The target is a rhodanese-like domain-containing protein from Aquitalea.

Target sequence: MKHLFGALLGGVTAAAFAHRLLSGSSRLVIDVSSSEEFHAEHIPGARSLPLEQLEQQAASTIPTPETPFTLYCRTGERARLAAARLRSLGYTHIESVSGMHEAMQKLHQLL

Starting nanobody, numbered sequentially along its chain: QVQLQESGGGLVQPGGSLRLSCAASGTISSLSWMGWYRQAPGKERELVASIHPLAPPTYAESVEGRFTISRDNVKNTLYLQMNSLKPEDTAMYYCRDYGSNSWGQGTQVTVSS

Computed backbone of the complex, before any changes:
Amino acid sequence: MKHLFGALLGGVTAAAFAHRLLSGSSRLVIDVSSSEEFHAEHIPGARSLPLEQLEQQAASTIPTPETPFTLYCRTGERARLAAARLRSLGYTHIESVSGMHEAMQKLHQLL
Amino acid sequence: QVQLQESGGGLVQPGGSLRLSCAASGTISSLSWMGWYRQAPGKERELVASIHPLAPPTYAESVEGRFTISRDNVKNTLYLQMNSLKPEDTAMYYCRDYGSNSWGQGTQVTVSS
Repeated sequence: MKHLFGALLGGVTAAAFAHRLLSGSSRLVIDVSSSEEFHAEHIPGARSLPLEQLEQQAASTIPTPETPFTLYCRTGERARLAAARLRSLGYTHIESVSGMHEAMQKLHQLL
Repeated sequence: QVQLQESGGGLVQPGGSLRLSCAASGTISSLSWMGWYRQAPGKERELVASIHPLAPPTYAESVEGRFTISRDNVKNTLYLQMNSLKPEDTAMYYCRDYGSNSWGQGTQVTVSS
């Protein structure tokens, strides 16, 4: 689909989706793709935490060991590796681990 | 395989101080969260404080300003300095290493006149 506006978010604007995701006590959504992949395309409102930078950047992105969050990357494979590594660093509430499409579907239903 | 052993609990009067220690054996990542929990009789286990080298420590509201968590990575030991103790601080205190999901057996703190 050629436009982010309609196809990516099922008819909801990127700004509206980001606002809903970040409002109140909304769940933290983390993209473990490379920085370049993140800047090319990501779930609106997601935070960038590249797999190769987890040990150095996780504590500034995920504020407590019990903060709930969702992990994704483009296809899900790096997200599963990231989840295992984050668990070994002490993060206990990884609510979902998937590719981008599945994460967007779940978040769209949840939000 | 990680093993955790708490010490330093005891009986203390209100307003007193105690320092808890948690000696860790085995391989613990220096970048893992560690923390102290407590469980009073009839209550659920609650987080008291947590620490990570790259983040500010966190504290339960009920202990903020009175308790200080610290960690010595060379000695592989976690500490909890408890000042201005109150009867409601009476509980079994547990050390946790989040990365390995390991718990100690606990040390009893009793605050009573």

All structures and changes in binding described here are computed predictions, not laboratory measurements.

## Candidate 1: S50V

Ser50, in the binder's CDR2 loop, only grazes the target's Pro65. What happens when S50V puts a hydrophobic side chain there?

Result: Predicted stability is about the same, so the starting design stays. Val50 rests against the target's Thr64 and Pro65, and some packing appears elsewhere, but the binder's Trp33 loses its backbone hydrogen bond to target Leu89. The gains and the loss may cancel.

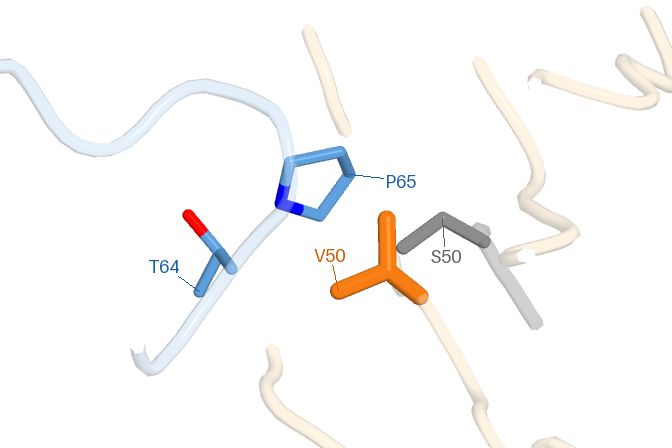
S50V beside Thr64 and Pro65, with the old side chain in gray, the new one in orange and target residues in blue. The close-ups each come from a single predicted structure, whose polar contacts are dashed; a bond that most other predictions lack is treated as absent in the text.

## Candidate 2: L31R

In the binder's CDR1, Leu31 lies against the target's Glu55. How does the positively charged replacement L31R fare?

Result: It is predicted to destabilize the complex and is dropped. The binder cannot be placed reliably, so contacts offer no explanation, but a nearby opposite charge is evidently no guarantee of a gain.

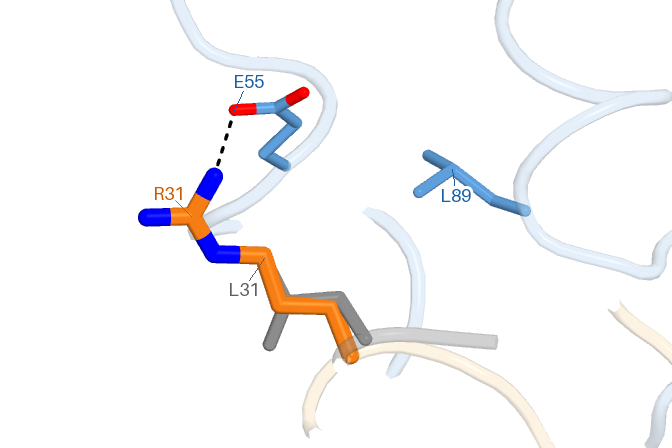
L31R with the target's Glu55 and Leu89.

## Candidate 3: S29H

Ser29 of CDR1 makes only light contact with the target's Leu89. What does the larger, polar ring of S29H do?

Result: This replacement is predicted to stabilize the complex, giving a new best design so far. His29 hydrogen-bonds to the target's Glu55 and leans on Leu89, probably reaching a surface that serine hardly engages.

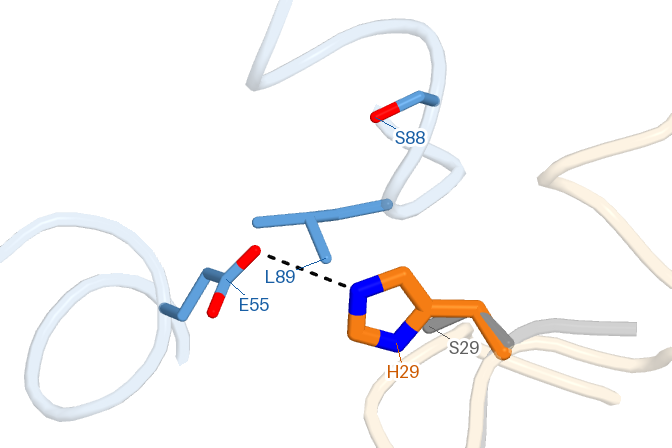
S29H near the target's Glu55, Ser88 and Leu89.

## Candidate 4: S32E

The binder's Ser32, also in CDR1, brushes Ser88, Leu89 and Gly90, where a target helix ends. How does S32E, longer and negatively charged, affect the complex?

Result: Strong destabilization is predicted, and serine stays. No dependable pose emerges. Glutamate may be too large here, or its charge may be unwelcome near the backbone carbonyls at the helix end.

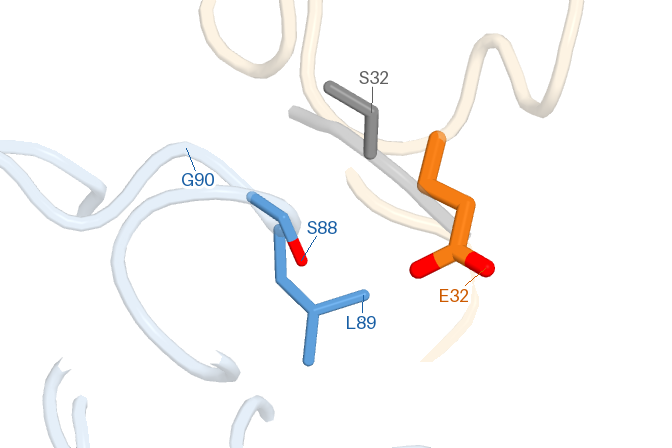
The S32E variant laid onto the earlier design's pose, with target Ser88, Leu89 and Gly90.

## Candidate 5: R96Q

Arg96 in the binder's CDR3 forms a salt bridge with the target's Glu66. What follows when R96Q makes it neutral but still polar?

Result: The change is predicted to destabilize the complex and is not kept. Gln96 finds no lasting partner on the target, and the binder's Ser50 loses its packing against Pro65. Losing the attraction to Glu66 is a plausible cause.

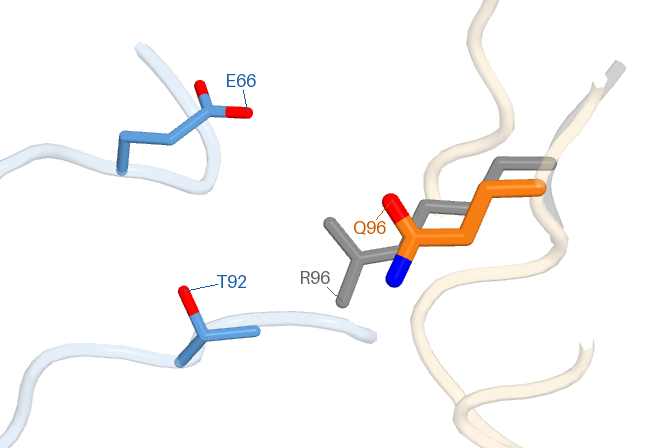
R96Q with the target's Glu66 and Thr92.

## Candidate 6: Y98K

Tyr98 of CDR3 sits against Pro65 and Gly90, in two target loops. What comes of trading its ring for a flexible, positive side chain with Y98K?

Result: Lysine is predicted to destabilize the complex, so tyrosine remains. Lys98 keeps both contacts and adds a salt bridge to target Glu66. However, the binder's framework residue Tyr37 loses its hydrogen bond to that glutamate, while its Trp33 and Ser50 come off Pro63 and Pro65, respectively. The new pairing seems to cost more than it brings.

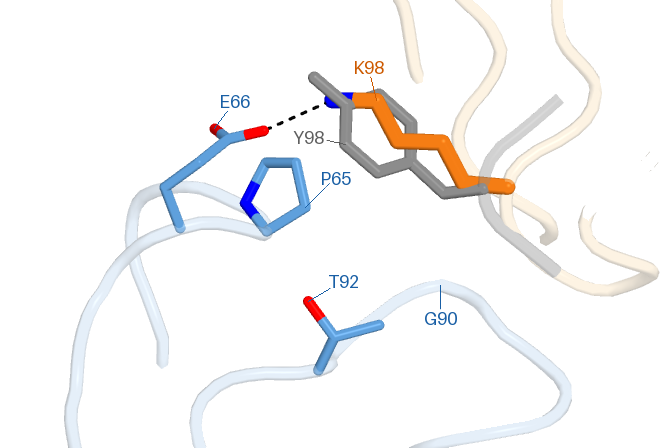
Y98K among the target's Pro65, Glu66, Gly90 and Thr92.

## Candidate 7: S50N

In the best design so far, CDR2's Ser50 rests on the target's Pro65. Does the amide introduced by S50N make a difference?

Result: It is predicted to stabilize the complex and is carried forward with His29. Asn50 keeps the Pro65 contact, and the binder's Tyr98 now also meets target Glu66. A slightly larger polar residue may help its neighbors settle against this loop.

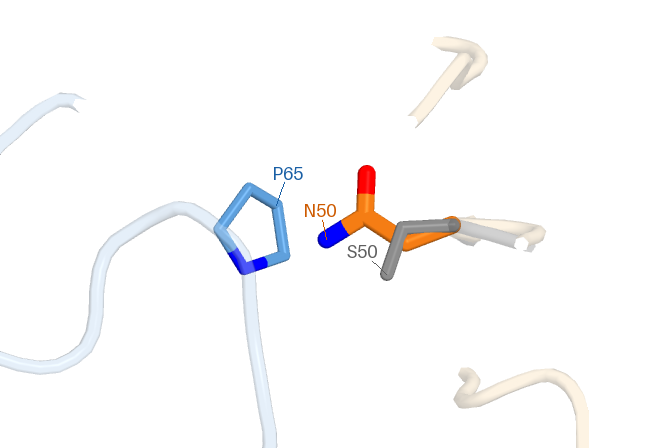
S50N next to the target's Pro65.

## Candidate 8: L31Y and S32L

In CDR1, Leu31 contacts the target's Glu55, while Ser32 skims Ser88 and Leu89. What if L31Y and S32L enlarge both?

Result: Together they are predicted to destabilize the complex greatly, and neither is kept. Tyr31 has no consistent contact, and Leu32 scarcely reaches Leu89. The binder's His29 and Trp33 lose their interactions with Leu89, and its Leu54 leaves target Gln56. Added bulk may shift the binder, though neither replacement can be blamed alone.

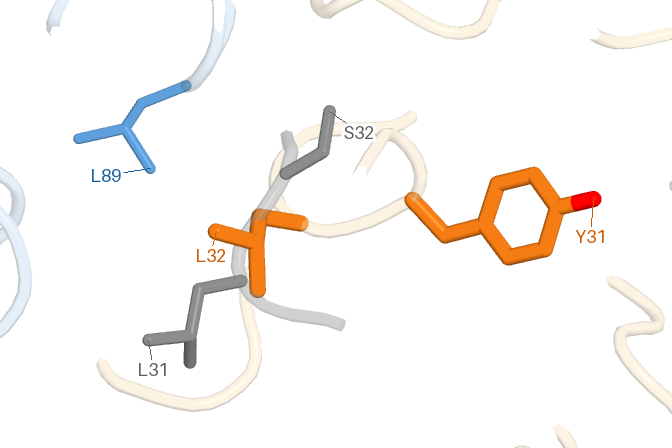
L31Y and S32L near target Leu89, with the old binder laid onto the new pose.

## Candidate 9: G99N

Gly99 in CDR3 lightly touches the target from Arg87 through Gly90. What does G99N change by giving it a side chain?

Result: The prediction is a much less stable complex, so glycine stays. Asn99 hydrogen-bonds to the backbone of target Ser88, yet the backbone bond between binder Trp33 and target Leu89 disappears. There may be too little room for a side chain.

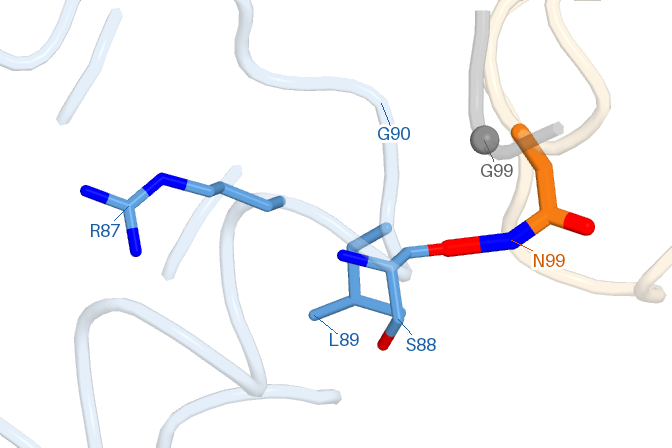
G99N alongside the target's Arg87, Ser88, Leu89 and Gly90.

## Candidate 10: H29N and H52N

CDR1's His29 now leans on the target's Leu89, and CDR2's His52 on Ala59. How does the design respond when H29N and H52N turn both rings into smaller amides?

Result: The pair is predicted to stabilize the complex, and both join Asn50 in the best design so far. Asn29 hydrogen-bonds to the backbone of target Ser88, while Asn52 only grazes Ala59. The new bond may explain the gain, but neither replacement is tested alone.

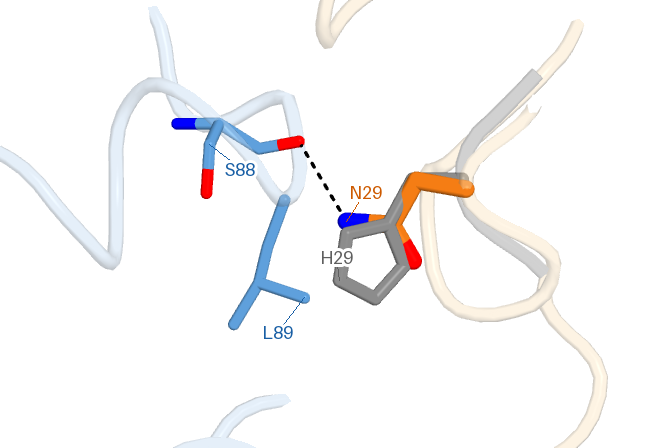
H29N with the target's Ser88 and Leu89.

## Candidate 11: A55N

Ala55 of CDR2 just reaches the target's Ala59. What is the effect of the longer, polar replacement A55N?

Result: It is predicted to destabilize the complex, and alanine is retained. Asn55 both packs against Ala59 and hydrogen-bonds to its backbone, so the contacts do not explain the setback.

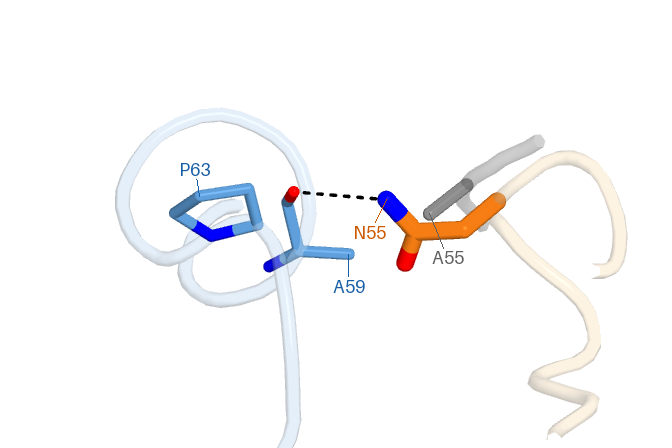
A55N near the target's Ala59 and Pro63.

## Candidate 12: Y98L

The binder's Tyr98 still covers the target's Pro65 and Gly90. What happens with Y98L, which is hydrophobic but not aromatic?

Result: Predicted stability is essentially unchanged, and the design keeps tyrosine. Leu98 holds both contacts, suggesting that nonpolar packing is the main job here. The binder's Asn29 and Tyr37 lose their hydrogen bonds and its Trp33 leaves target Pro63, with no clear net cost.

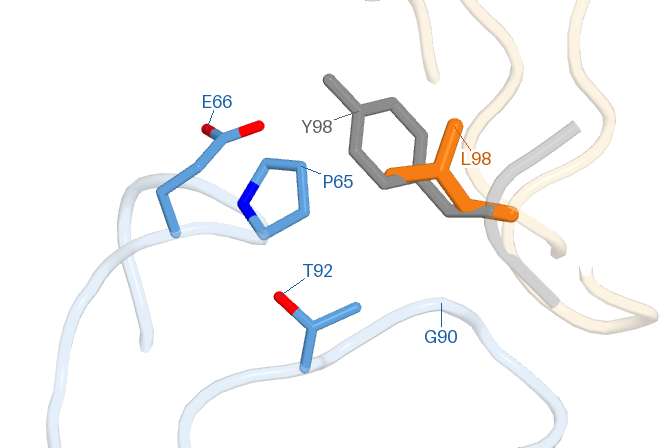
Y98L with the target's Pro65, Glu66, Gly90 and Thr92.

## Candidate 13: L54K

Leu54 in CDR2 lies against Gln56 on a target helix. Does adding a charge with L54K shift the balance?

Result: The complex is predicted to be about as stable as before, so leucine stays. Lys54 hydrogen-bonds to Gln56 instead of packing against it, apparently an even trade.

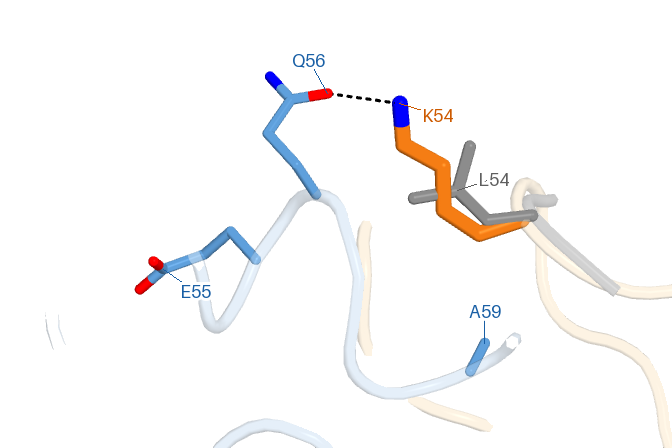
L54K beside the target's Glu55, Gln56 and Ala59.

## Candidate 14: R96W

In the best design so far, CDR3's Arg96 has just a glancing contact with the target's Thr92. How does the broad aromatic ring of R96W fare?

Result: Tryptophan is predicted to destabilize the complex severely and is rejected. It makes no persistent target contact, and the binder's Trp33 loses its packing on target Pro63. Since glutamine also does poorly, a positive charge near target Glu66 may matter even without a steady salt bridge.

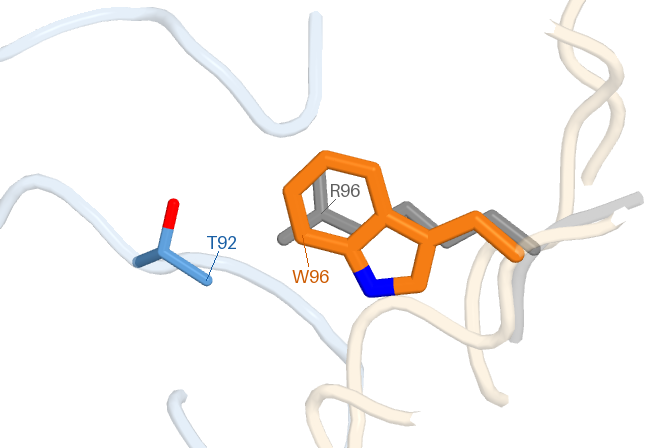
R96W near the target's Thr92.

## Candidate 15: N50K

Asn50 of CDR2 sits on the target's Pro65, next to the acidic Glu66. What does N50K do with its extra length and positive charge?

Result: Destabilization is predicted, so asparagine remains. Lys50 keeps the Pro65 contact and forms a salt bridge with Glu66, but the binder's Tyr37 loses its bond to Glu66, and Trp33 slips off target Pro63 and Thr64. As at position 98, lysine seems to disturb existing interactions.

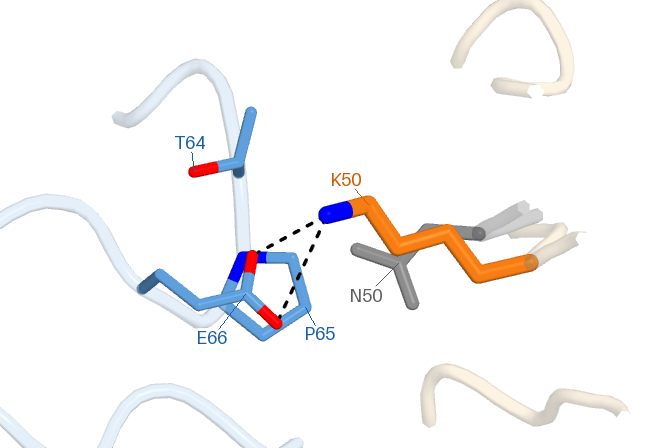
N50K with the target's Thr64, Pro65 and Glu66.

## Candidate 16: S32D and Y98F

The binder's Ser32 now rests against target Leu89, and its Tyr98 against Pro65 and Gly90. What follows when S32D adds a negative charge and Y98F removes a hydroxyl?

Result: This candidate is predicted to destabilize the complex sharply and is discarded. Its pose is uncertain, and the two effects cannot be separated. Aspartate is the likelier culprit, since S32E fares badly alone and position 98 tolerates leucine.

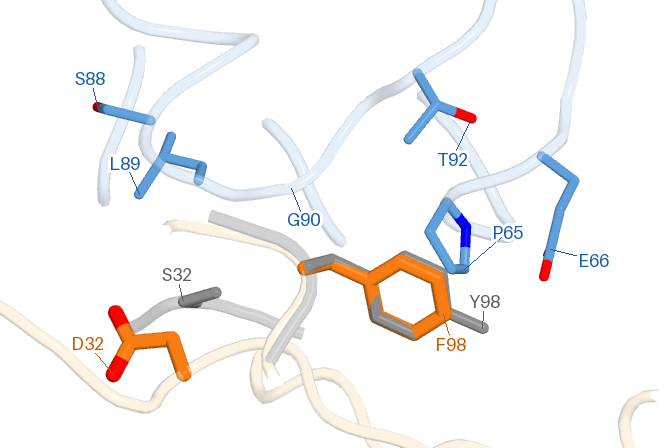
The S32D and Y98F variant laid onto the earlier design's pose, with target Pro65, Glu66, Ser88, Leu89, Gly90 and Thr92.

## Candidate 17: G99S

CDR3's Gly99 still skims the target from Arg87 to Gly90. How is the small side chain of G99S received?

Result: A large loss of stability is predicted, and glycine is kept. Ser99 does pack against target Ser88. With asparagine also faring badly, this position may need glycine's tiny size or the backbone angles it allows.

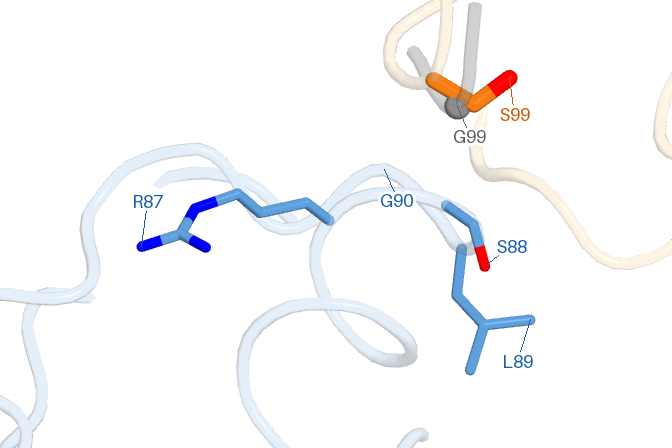
G99S beside the target's Arg87, Ser88, Leu89 and Gly90.

## Candidate 18: W33V

Trp33 in CDR1 nestles against the target's Pro63, Thr64, Pro65 and Tyr91. It also hydrogen-bonds to Tyr91 and, backbone to backbone, to Leu89. What happens when W33V substitutes a compact, branched side chain?

Result: Valine is predicted to destabilize the complex strongly, so tryptophan stays. The binder has no trustworthy pose, probably because valine cannot span the two target loops as the large ring does.

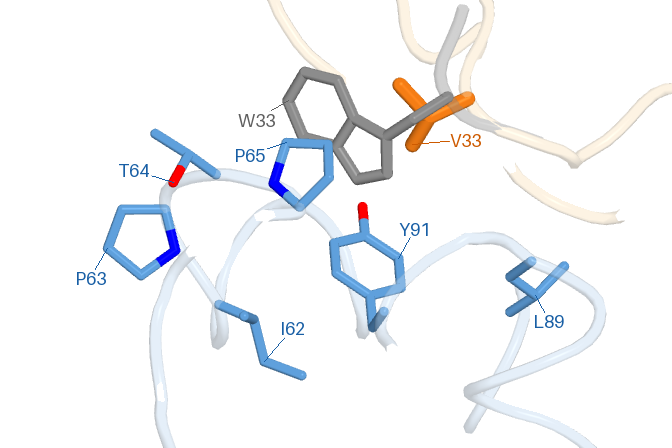
W33V among the target's Ile62, Pro63, Thr64, Pro65, Leu89 and Tyr91.

## The final design

The overall best is candidate 10, which differs from the start by S29N, S50N and H52N. It is predicted to form a far more stable complex than the starting design, with moderate confidence in the modelled interface.

Final sequence: QVQLQESGGGLVQPGGSLRLSCAASGTINSLSWMGWYRQAPGKERELVANINPLAPPTYAESVEGRFTISRDNVKNTLYLQMNSLKPEDTAMYYCRDYGSNSWGQGTQVTVSS

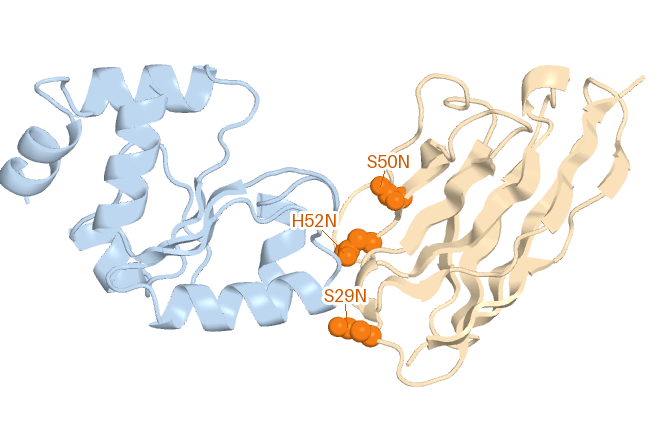
The final complex, with the target in pale blue, the binder in pale orange and side chains that differ from the start as orange spheres.

## What this target wants

The predictions favor a binder built around Trp33, which joins the target's Pro63 to Pro65 stretch with Leu89 and Tyr91. Around it, the binder's Tyr37 hydrogen-bonds to target Glu66, Leu31 rests on Glu55, and tyrosine or leucine at 98 covers Pro65 and Gly90. Binder position 54 meets target Gln56 about equally well with leucine or lysine.

They also favor neutral, polar asparagines in the binder: at 50 against target Pro65 and, as a pair, at 29 and 52, with Asn29 bonding to the backbone of target Ser88. Ser32, Arg96 and Gly99 are best left in the binder as they are.

The predictions argue against shrinking Trp33, adding a side chain at 99, putting arginine at 31 or asparagine at 55, and placing an acid, or possibly extra bulk, at 32. They also disfavor lysine at 50 or 98, where a new salt bridge to target Glu66 comes at the expense of contacts that Trp33 and Tyr37 already make.